The starting design is a 66-residue minibinder that lays its first helix across UPF0235 protein M899_1125 from Bacteriovorax sp. BSW11_IV, with its second helix touching only lightly.

Target sequence: MLAGHPEQIISFLTDKNLTIVNPKVEGNSLIMGIDLWAKPGSKKEKIVIGEQGELIVYISERPVEGKANVAITKYVARSLGVSPSSFVLDGGARSKFKRFKLIYTFTDHKNVDYYLEKLKKLFL

Starting design: VSARENFLLSFRLFLLYVRLRVRRFRRRIRRARRSNSARARRLQRAFRAFLRQQRAQMRRFRRAAQ

Predicted structure:
């Protein structure tokens, strides 16, 4: 069912100090919660991991009602190699950060190694 | 893959994550205590909050196993 070892993704993200909420496997997917802090209106787009374990997402889209969330979703999903429907705002955030659900769905092409390469490109 | 296999893998991933985070919190607190008592106290509070969250998740795993 799962191709490869999804614990490698957990270990990589934890080594980079990312806070992971409720990691689990359902079907052929690894699912987790991620806290996110957006910095819209930035000159340079980038994604980094903050001291509190949040994703800090710099995007050029201005902080116009609703549009920043769409831009954030598209940018992060593309950077991680997942579809936009696999990185979604999740109700029930309990901090000043927005809570997103991240879904890694494993296929023959998009396996653990594929997602790890995306993560390495993004954070190394 | 059965629902039981997915449950066991999810439980293993949870335990791995908790172990790695605990190790990291302890290292960071140890370092902060040497140089920055305010940072050390903030990290201790974050660690306690983290442990409360993991105890709640552990209870959910136990209920699901019944």
């Amino acid at each position: 069912m799962l191709a490869g070892h999804p614990e490698q993704i957990i270990s990589f993200l934890t080594d980079k100090n990312l806070t992971i909420v409720n990691p689990k496997v359902e079907g052929n997917s690894l699912i987790m919660g991620i806290d996110l802090w957006a910095k819209p209106g930035s000159k340079k787009e980038k994604i980094v991991i903050g001291e509190q374990g949040e994703l800090i997402v710099y995007i050029s889209e201005r902080p116009v009602e609703g549009k920043a969330n769409v831009a954030i979703t598209k940018y992060v999903a593309r950077s991680l190699g997942v579809s936009p429907s696999s990185f979604v705002l999740d109700g029930g955030a309990r901090s000043k950060f927005k809570r997103f659900k991240l879904i890694y769905t494993f296929t023959d092409h998009k396996n653990v190694d594929y997602y790890l390469e995306k993560l390495k490109k993004l954070f190394l | 893959v059965s629902a039981r296999e997915n449950f066991l893998l999810s439980f293993r991933l949870f335990l791995l994550y908790v172990r790695l985070r605990v190790r990291r919190f302890r290292r960071r607190i140890r370092r902060a205590r040497r140089s920055n008592s305010a940072r050390a106290r903030r990290l201790q509070r974050a660690f306690r909050a983290f442990l409360r969250q993991q105890r709640a998740q552990m209870r959910r795993f136990r209920r699901a196993a019944q």

At one end of the first helix, binder Asn6, Leu9 and Ser10 meet the target strand carrying Lys24 and Val25. Leu13, Leu16, Tyr17 and Leu20 cover the target helix from Glu7 to Thr14, while Arg21 and Arg24 hydrogen-bond to target Asn17. From the second helix, Arg39 forms a salt bridge with target Glu51. All structures and binding effects here are computed by a model, not measured. Each mutant is made from, and compared with, the best design so far, called the reference.

The first mutant combines L13F and Y17L. Binder Leu13 rests on target Glu7, while Tyr17 touches target Ile10 and Ile20 and hydrogen-bonds to the Ile20 backbone. Binding-wise, the mutant is predicted to be severely impaired. It has no reliable placement on the target. The larger ring at 13 may crowd the interface, or leucine may fit poorly at 17, but the two cannot be separated.

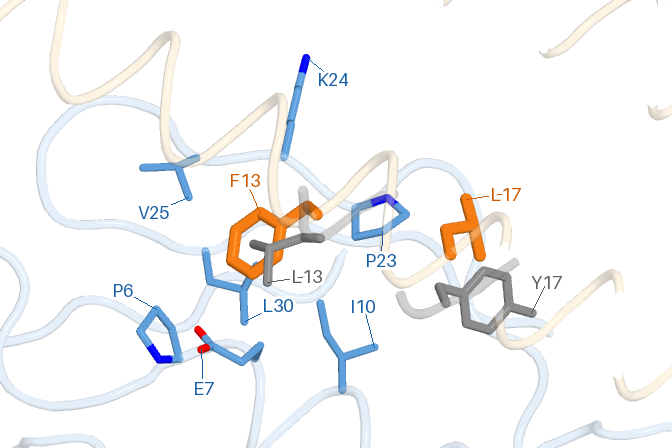
L13F and Y17L near target Glu7, Ile10 and Pro23, with old side chains in gray, new ones in orange and target residues in blue. These views use one predicted model apiece and draw its polar contacts as dashes; a bond that most other predictions lack is treated as absent in the text.

Y17V changes that tyrosine alone, removing the ring and hydroxyl that meet target Ile10 and Ile20. Checked in silico, it looks like a wash. Valine keeps the Ile20 contact, and binder Leu13 gains one with target Pro23, which may offset the losses. The tyrosine's hydrogen bond appears dispensable here. The starting design remains the reference.

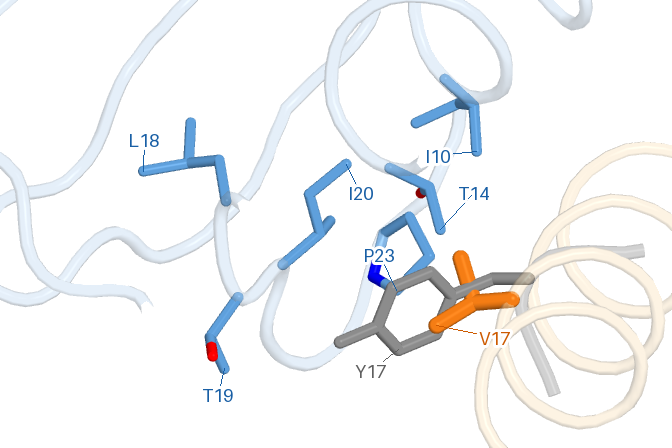
Y17V with target Ile10, Thr14, Ile20 and Pro23.

N6D puts a negative charge on a binder residue that lies against target Val25. The mutant is predicted to outperform the reference and takes its place. Asp6 touches Val25 and Glu26 and hydrogen-bonds to the Gly27 backbone, while binder Arg28 gains a hydrogen bond to target Asn17. A short carboxylate is well suited to accepting a backbone hydrogen bond, which plausibly contributes.

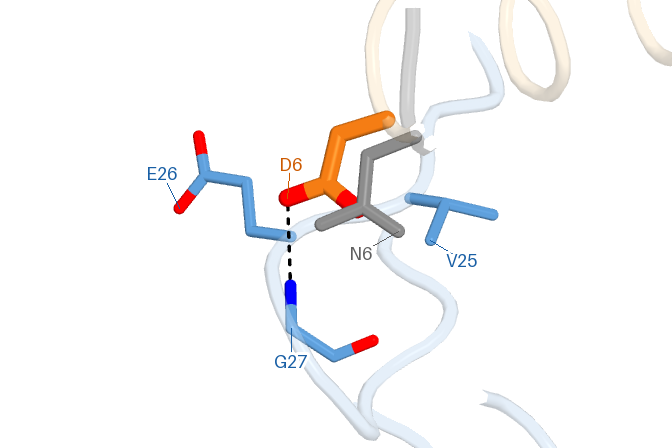
N6D with target Val25, Glu26 and Gly27.

L9M and L20F together alter two binder leucines, the first against target Val25 and the second against Ser11 and Thr14. Predicted affinity falls sharply, and no dependable binding arrangement emerges. Both replacements stay hydrophobic, so shape is the likelier problem, though either could be responsible.

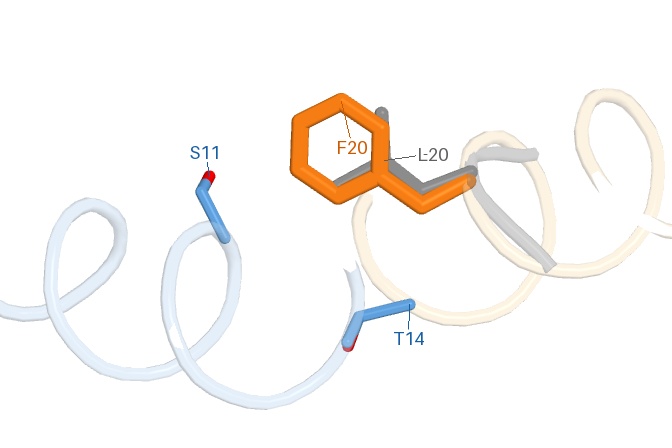
L20F with target Ser11 and Thr14.

R24V replaces a binder arginine that hydrogen-bonds to target Asn17 and the Asp15 backbone. Modelled binding is improved, and this mutant becomes the reference. Val24 settles against target Thr14, binder Tyr17 also reaches Thr14, and Arg21 makes fuller contact with Asn17, including its backbone. A compact side chain probably suits the threonine's methyl group and leaves Arg21 more room.

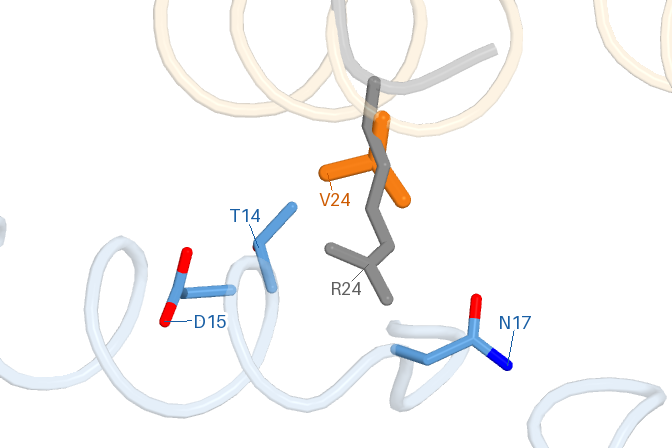
R24V with target Thr14, Asp15 and Asn17.

R27Q and R39E replace two binder arginines, one grazing target Asp15 and the other paired with Glu51. In silico, this looks like a downgrade. Gln27 makes no lasting contact, and Glu39 puts a negative charge close to Glu51. Binder Arg21 and Val24 also lose their packing against Asn17 and Thr14, respectively. Repulsion is the natural suspect, although R39E is not tested alone.

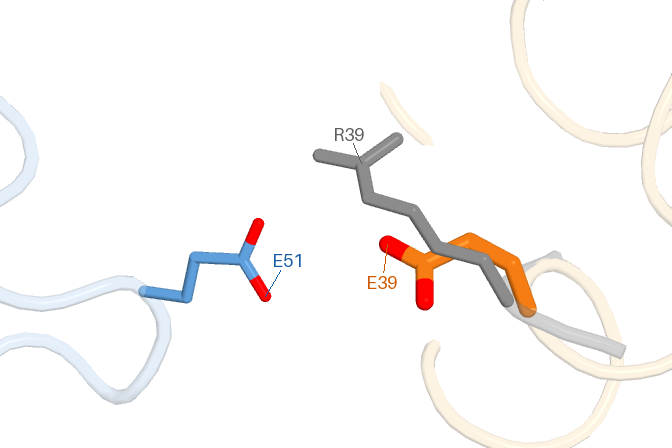
R39E with target Glu51.

D6R reverses the charge of the binder aspartate that touches target Val25 and Glu26 and bonds to Gly27. The mutant is predicted to underperform the reference by a wide margin. Arg6 keeps only the Glu26 contact and forms no salt bridge there. Lost contacts may be only part of the cause, since a positive charge is also generally unfavorable near the start of a helix.

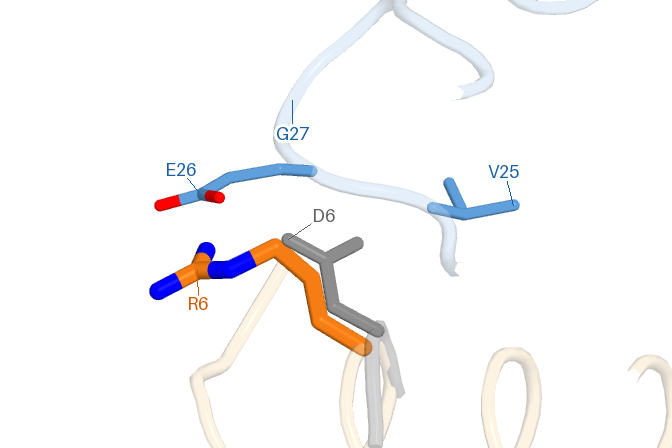
D6R with target Val25, Glu26 and Gly27.

Y17E replaces the binder tyrosine, which now spans target Ile10, Thr14 and Ile20. Computed affinity drops steeply, and the binder's position becomes uncertain. Since valine was tolerated earlier, the likely cost is placing a charge against this largely nonpolar patch.

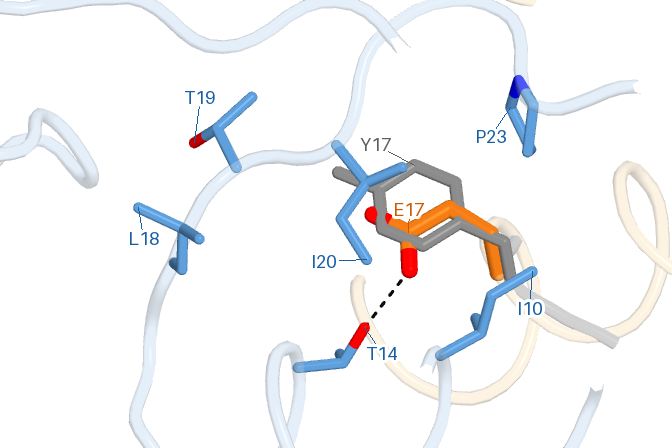
Y17E with target Ile10, Thr14 and Ile20.

D6W and L13W introduce tryptophans where the binder meets target Val25 through Gly27 and Glu7, respectively. Binding is predicted to be badly impaired, with no trustworthy model of the complex. Excess bulk at either site could explain it. Both mutants with an aromatic ring at 13 fare poorly, but each carries another replacement.

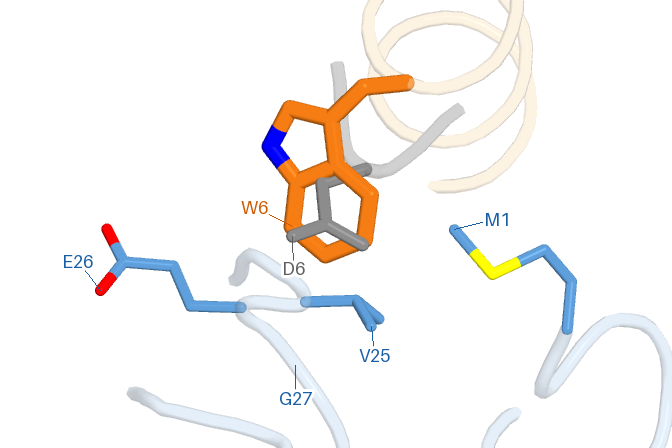
D6W with target Met1, Val25, Glu26 and Gly27.

The next mutant pairs E5I with L16R. Binder Glu5 only brushes target Met1, while Leu16 lies against Glu7. By computation, it is a step down. Ile5 has no persistent contact, Arg16 keeps Glu7 and adds a hydrogen bond to Ser11, and binder Leu9 loses target Leu2. The new bond may not repay the loss of a nonpolar side chain at 16, but E5I could also contribute.

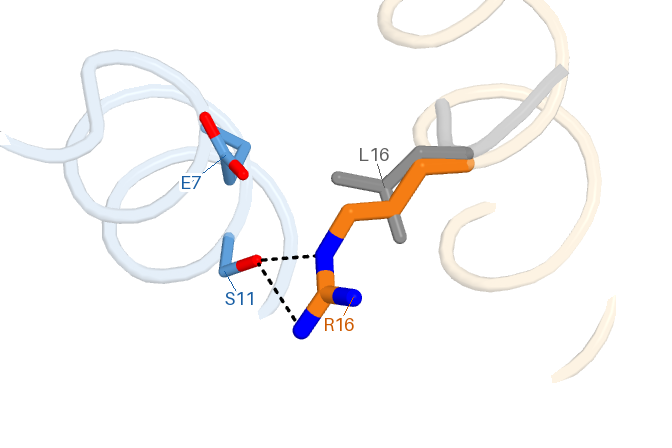
L16R with target Glu7 and Ser11.

D6M puts a flexible, uncharged side chain in place of the aspartate that meets target Val25, Glu26 and Gly27. It is predicted to roughly match the reference, which is kept. Met6 touches only Glu26. Farther along the binder, Val24 shifts from Thr14 to Asn17, Tyr17 loses Ile10, and Arg21 no longer nestles against Asn17. The contacts do not explain the even result. Arginine also lost the Gly27 bond, so its penalty more likely reflects its charge or size.

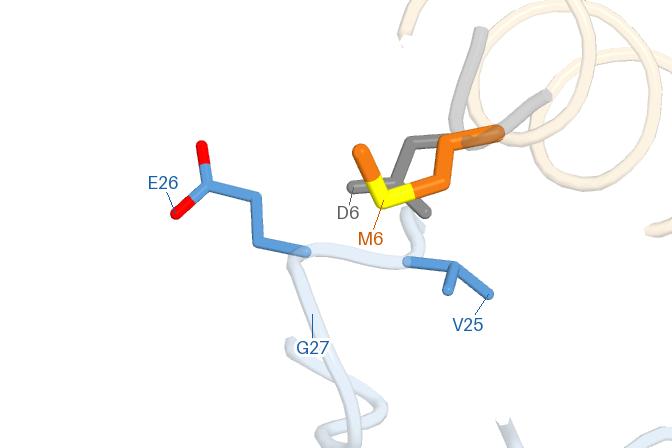
D6M with target Val25, Glu26 and Gly27.

E5K reverses the charge of the binder residue that skims target Met1. Predicted affinity is about maintained. Lys5 makes no stable contact, suggesting that charge matters little at this peripheral position. Glu5 stays.

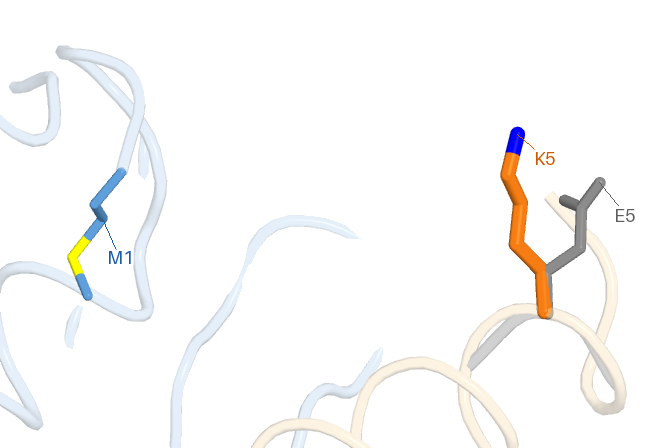
E5K with target Met1.

V1N and V22T make two binder valines polar. Val1 touches target Met1, whereas Val22 has no regular partner on the target. Modelled binding is improved, making this the new reference. Asn1 trades Met1 for a hydrogen bond to the Gly27 backbone, Thr22 stays clear of the target, and binder Leu9 loses target Leu2. The added bond is a plausible cause, but an indirect effect of V22T cannot be excluded.

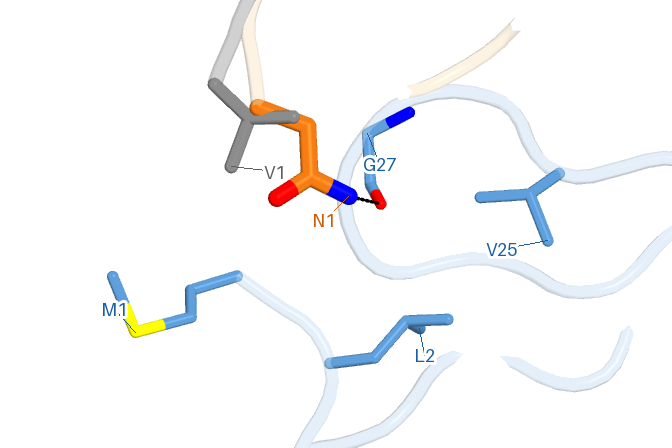
V1N with target Met1, Leu2, Val25 and Gly27.

A3P and R23A change first-helix residues that have no sustained contact with the target. In silico, the pair makes little difference and is not kept. Neither new residue engages the target, and proline is probably tolerated because it falls in the helix's first turn.

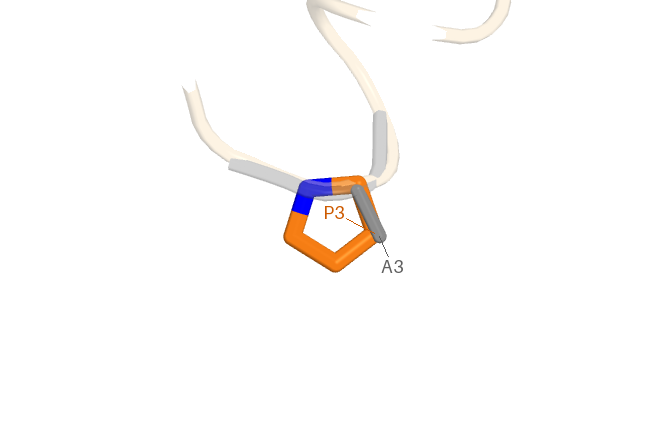
A3P, with no target residue close enough to be drawn.

Q53R adds a positive charge in the binder's second helix, at a position away from the interface. It is predicted to perform on a par with the reference. Arg53 likewise finds no partner, which fits the lack of effect, and Gln53 stays.

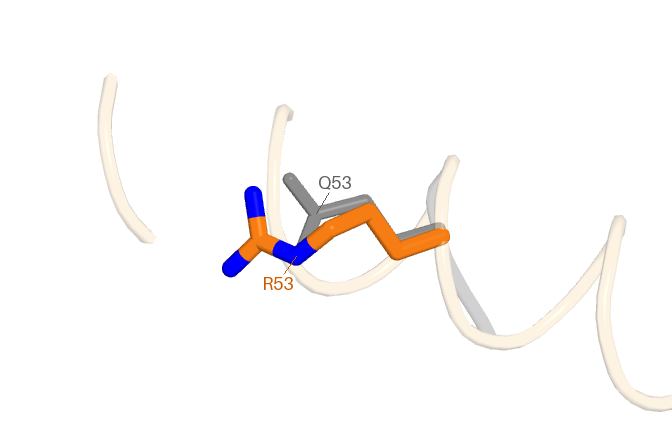
Q53R, with no target residue close enough to be drawn.

R39K with Q53R repeats that replacement and changes the binder arginine paired with target Glu51. Expected affinity holds about level, so the reference stands. Lys39 preserves the salt bridge and Arg53 remains unengaged, suggesting that either positive side chain serves at 39.

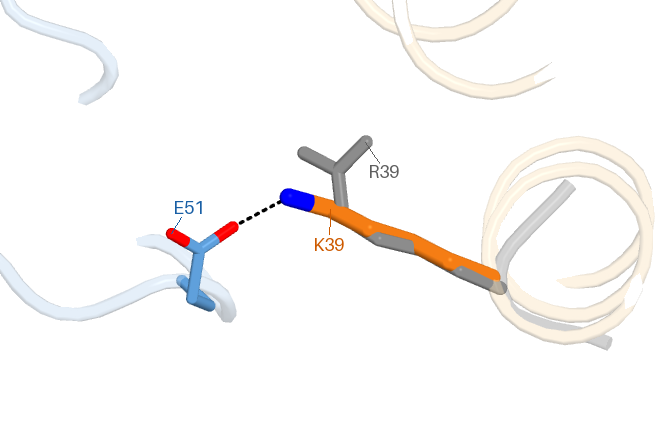
R39K with target Glu51.

The best design overall carries N6D, R24V, V1N and V22T. It is predicted to bind far better than the start, with a confidently modelled interface.

Final design: NSAREDFLLSFRLFLLYVRLRTRVFRRRIRRARRSNSARARRLQRAFRAFLRQQRAQMRRFRRAAQ

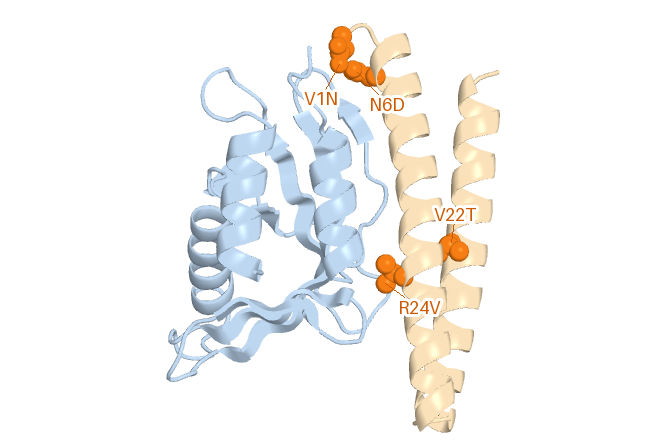
The whole final complex, with the target in pale blue, the binder in pale orange and side chains that differ from the start as orange spheres.

For this target, the predictions favor a helix with a nonpolar center and polar contacts at both ends. Binder leucines at 9, 13, 16 and 20 cover target Val25, Glu7, Ser11 and Thr14. Every mutant that changes one fares worse, though always with a second replacement, so keeping them is the cautious choice. Position 17 suits tyrosine or valine against Ile20, and position 24 favors compact valine over arginine beside Thr14.

Along the target's strand and adjoining loop, the favored design uses Ser10 to hydrogen-bond to the Val25 backbone, and Asp6 and Asn1 to reach the Gly27 backbone, although methionine does about as well at 6. At the other end, Arg21 and Arg28 engage Asn17, Arg21 also bonds to Thr19, and Arg28 joins arginine or lysine at 39 in facing Glu51. The predictions argue most clearly against arginine at 6 and glutamate at 17, and more tentatively against aromatic bulk at 6, 13 or 20, arginine at 16 and a negative charge at 39.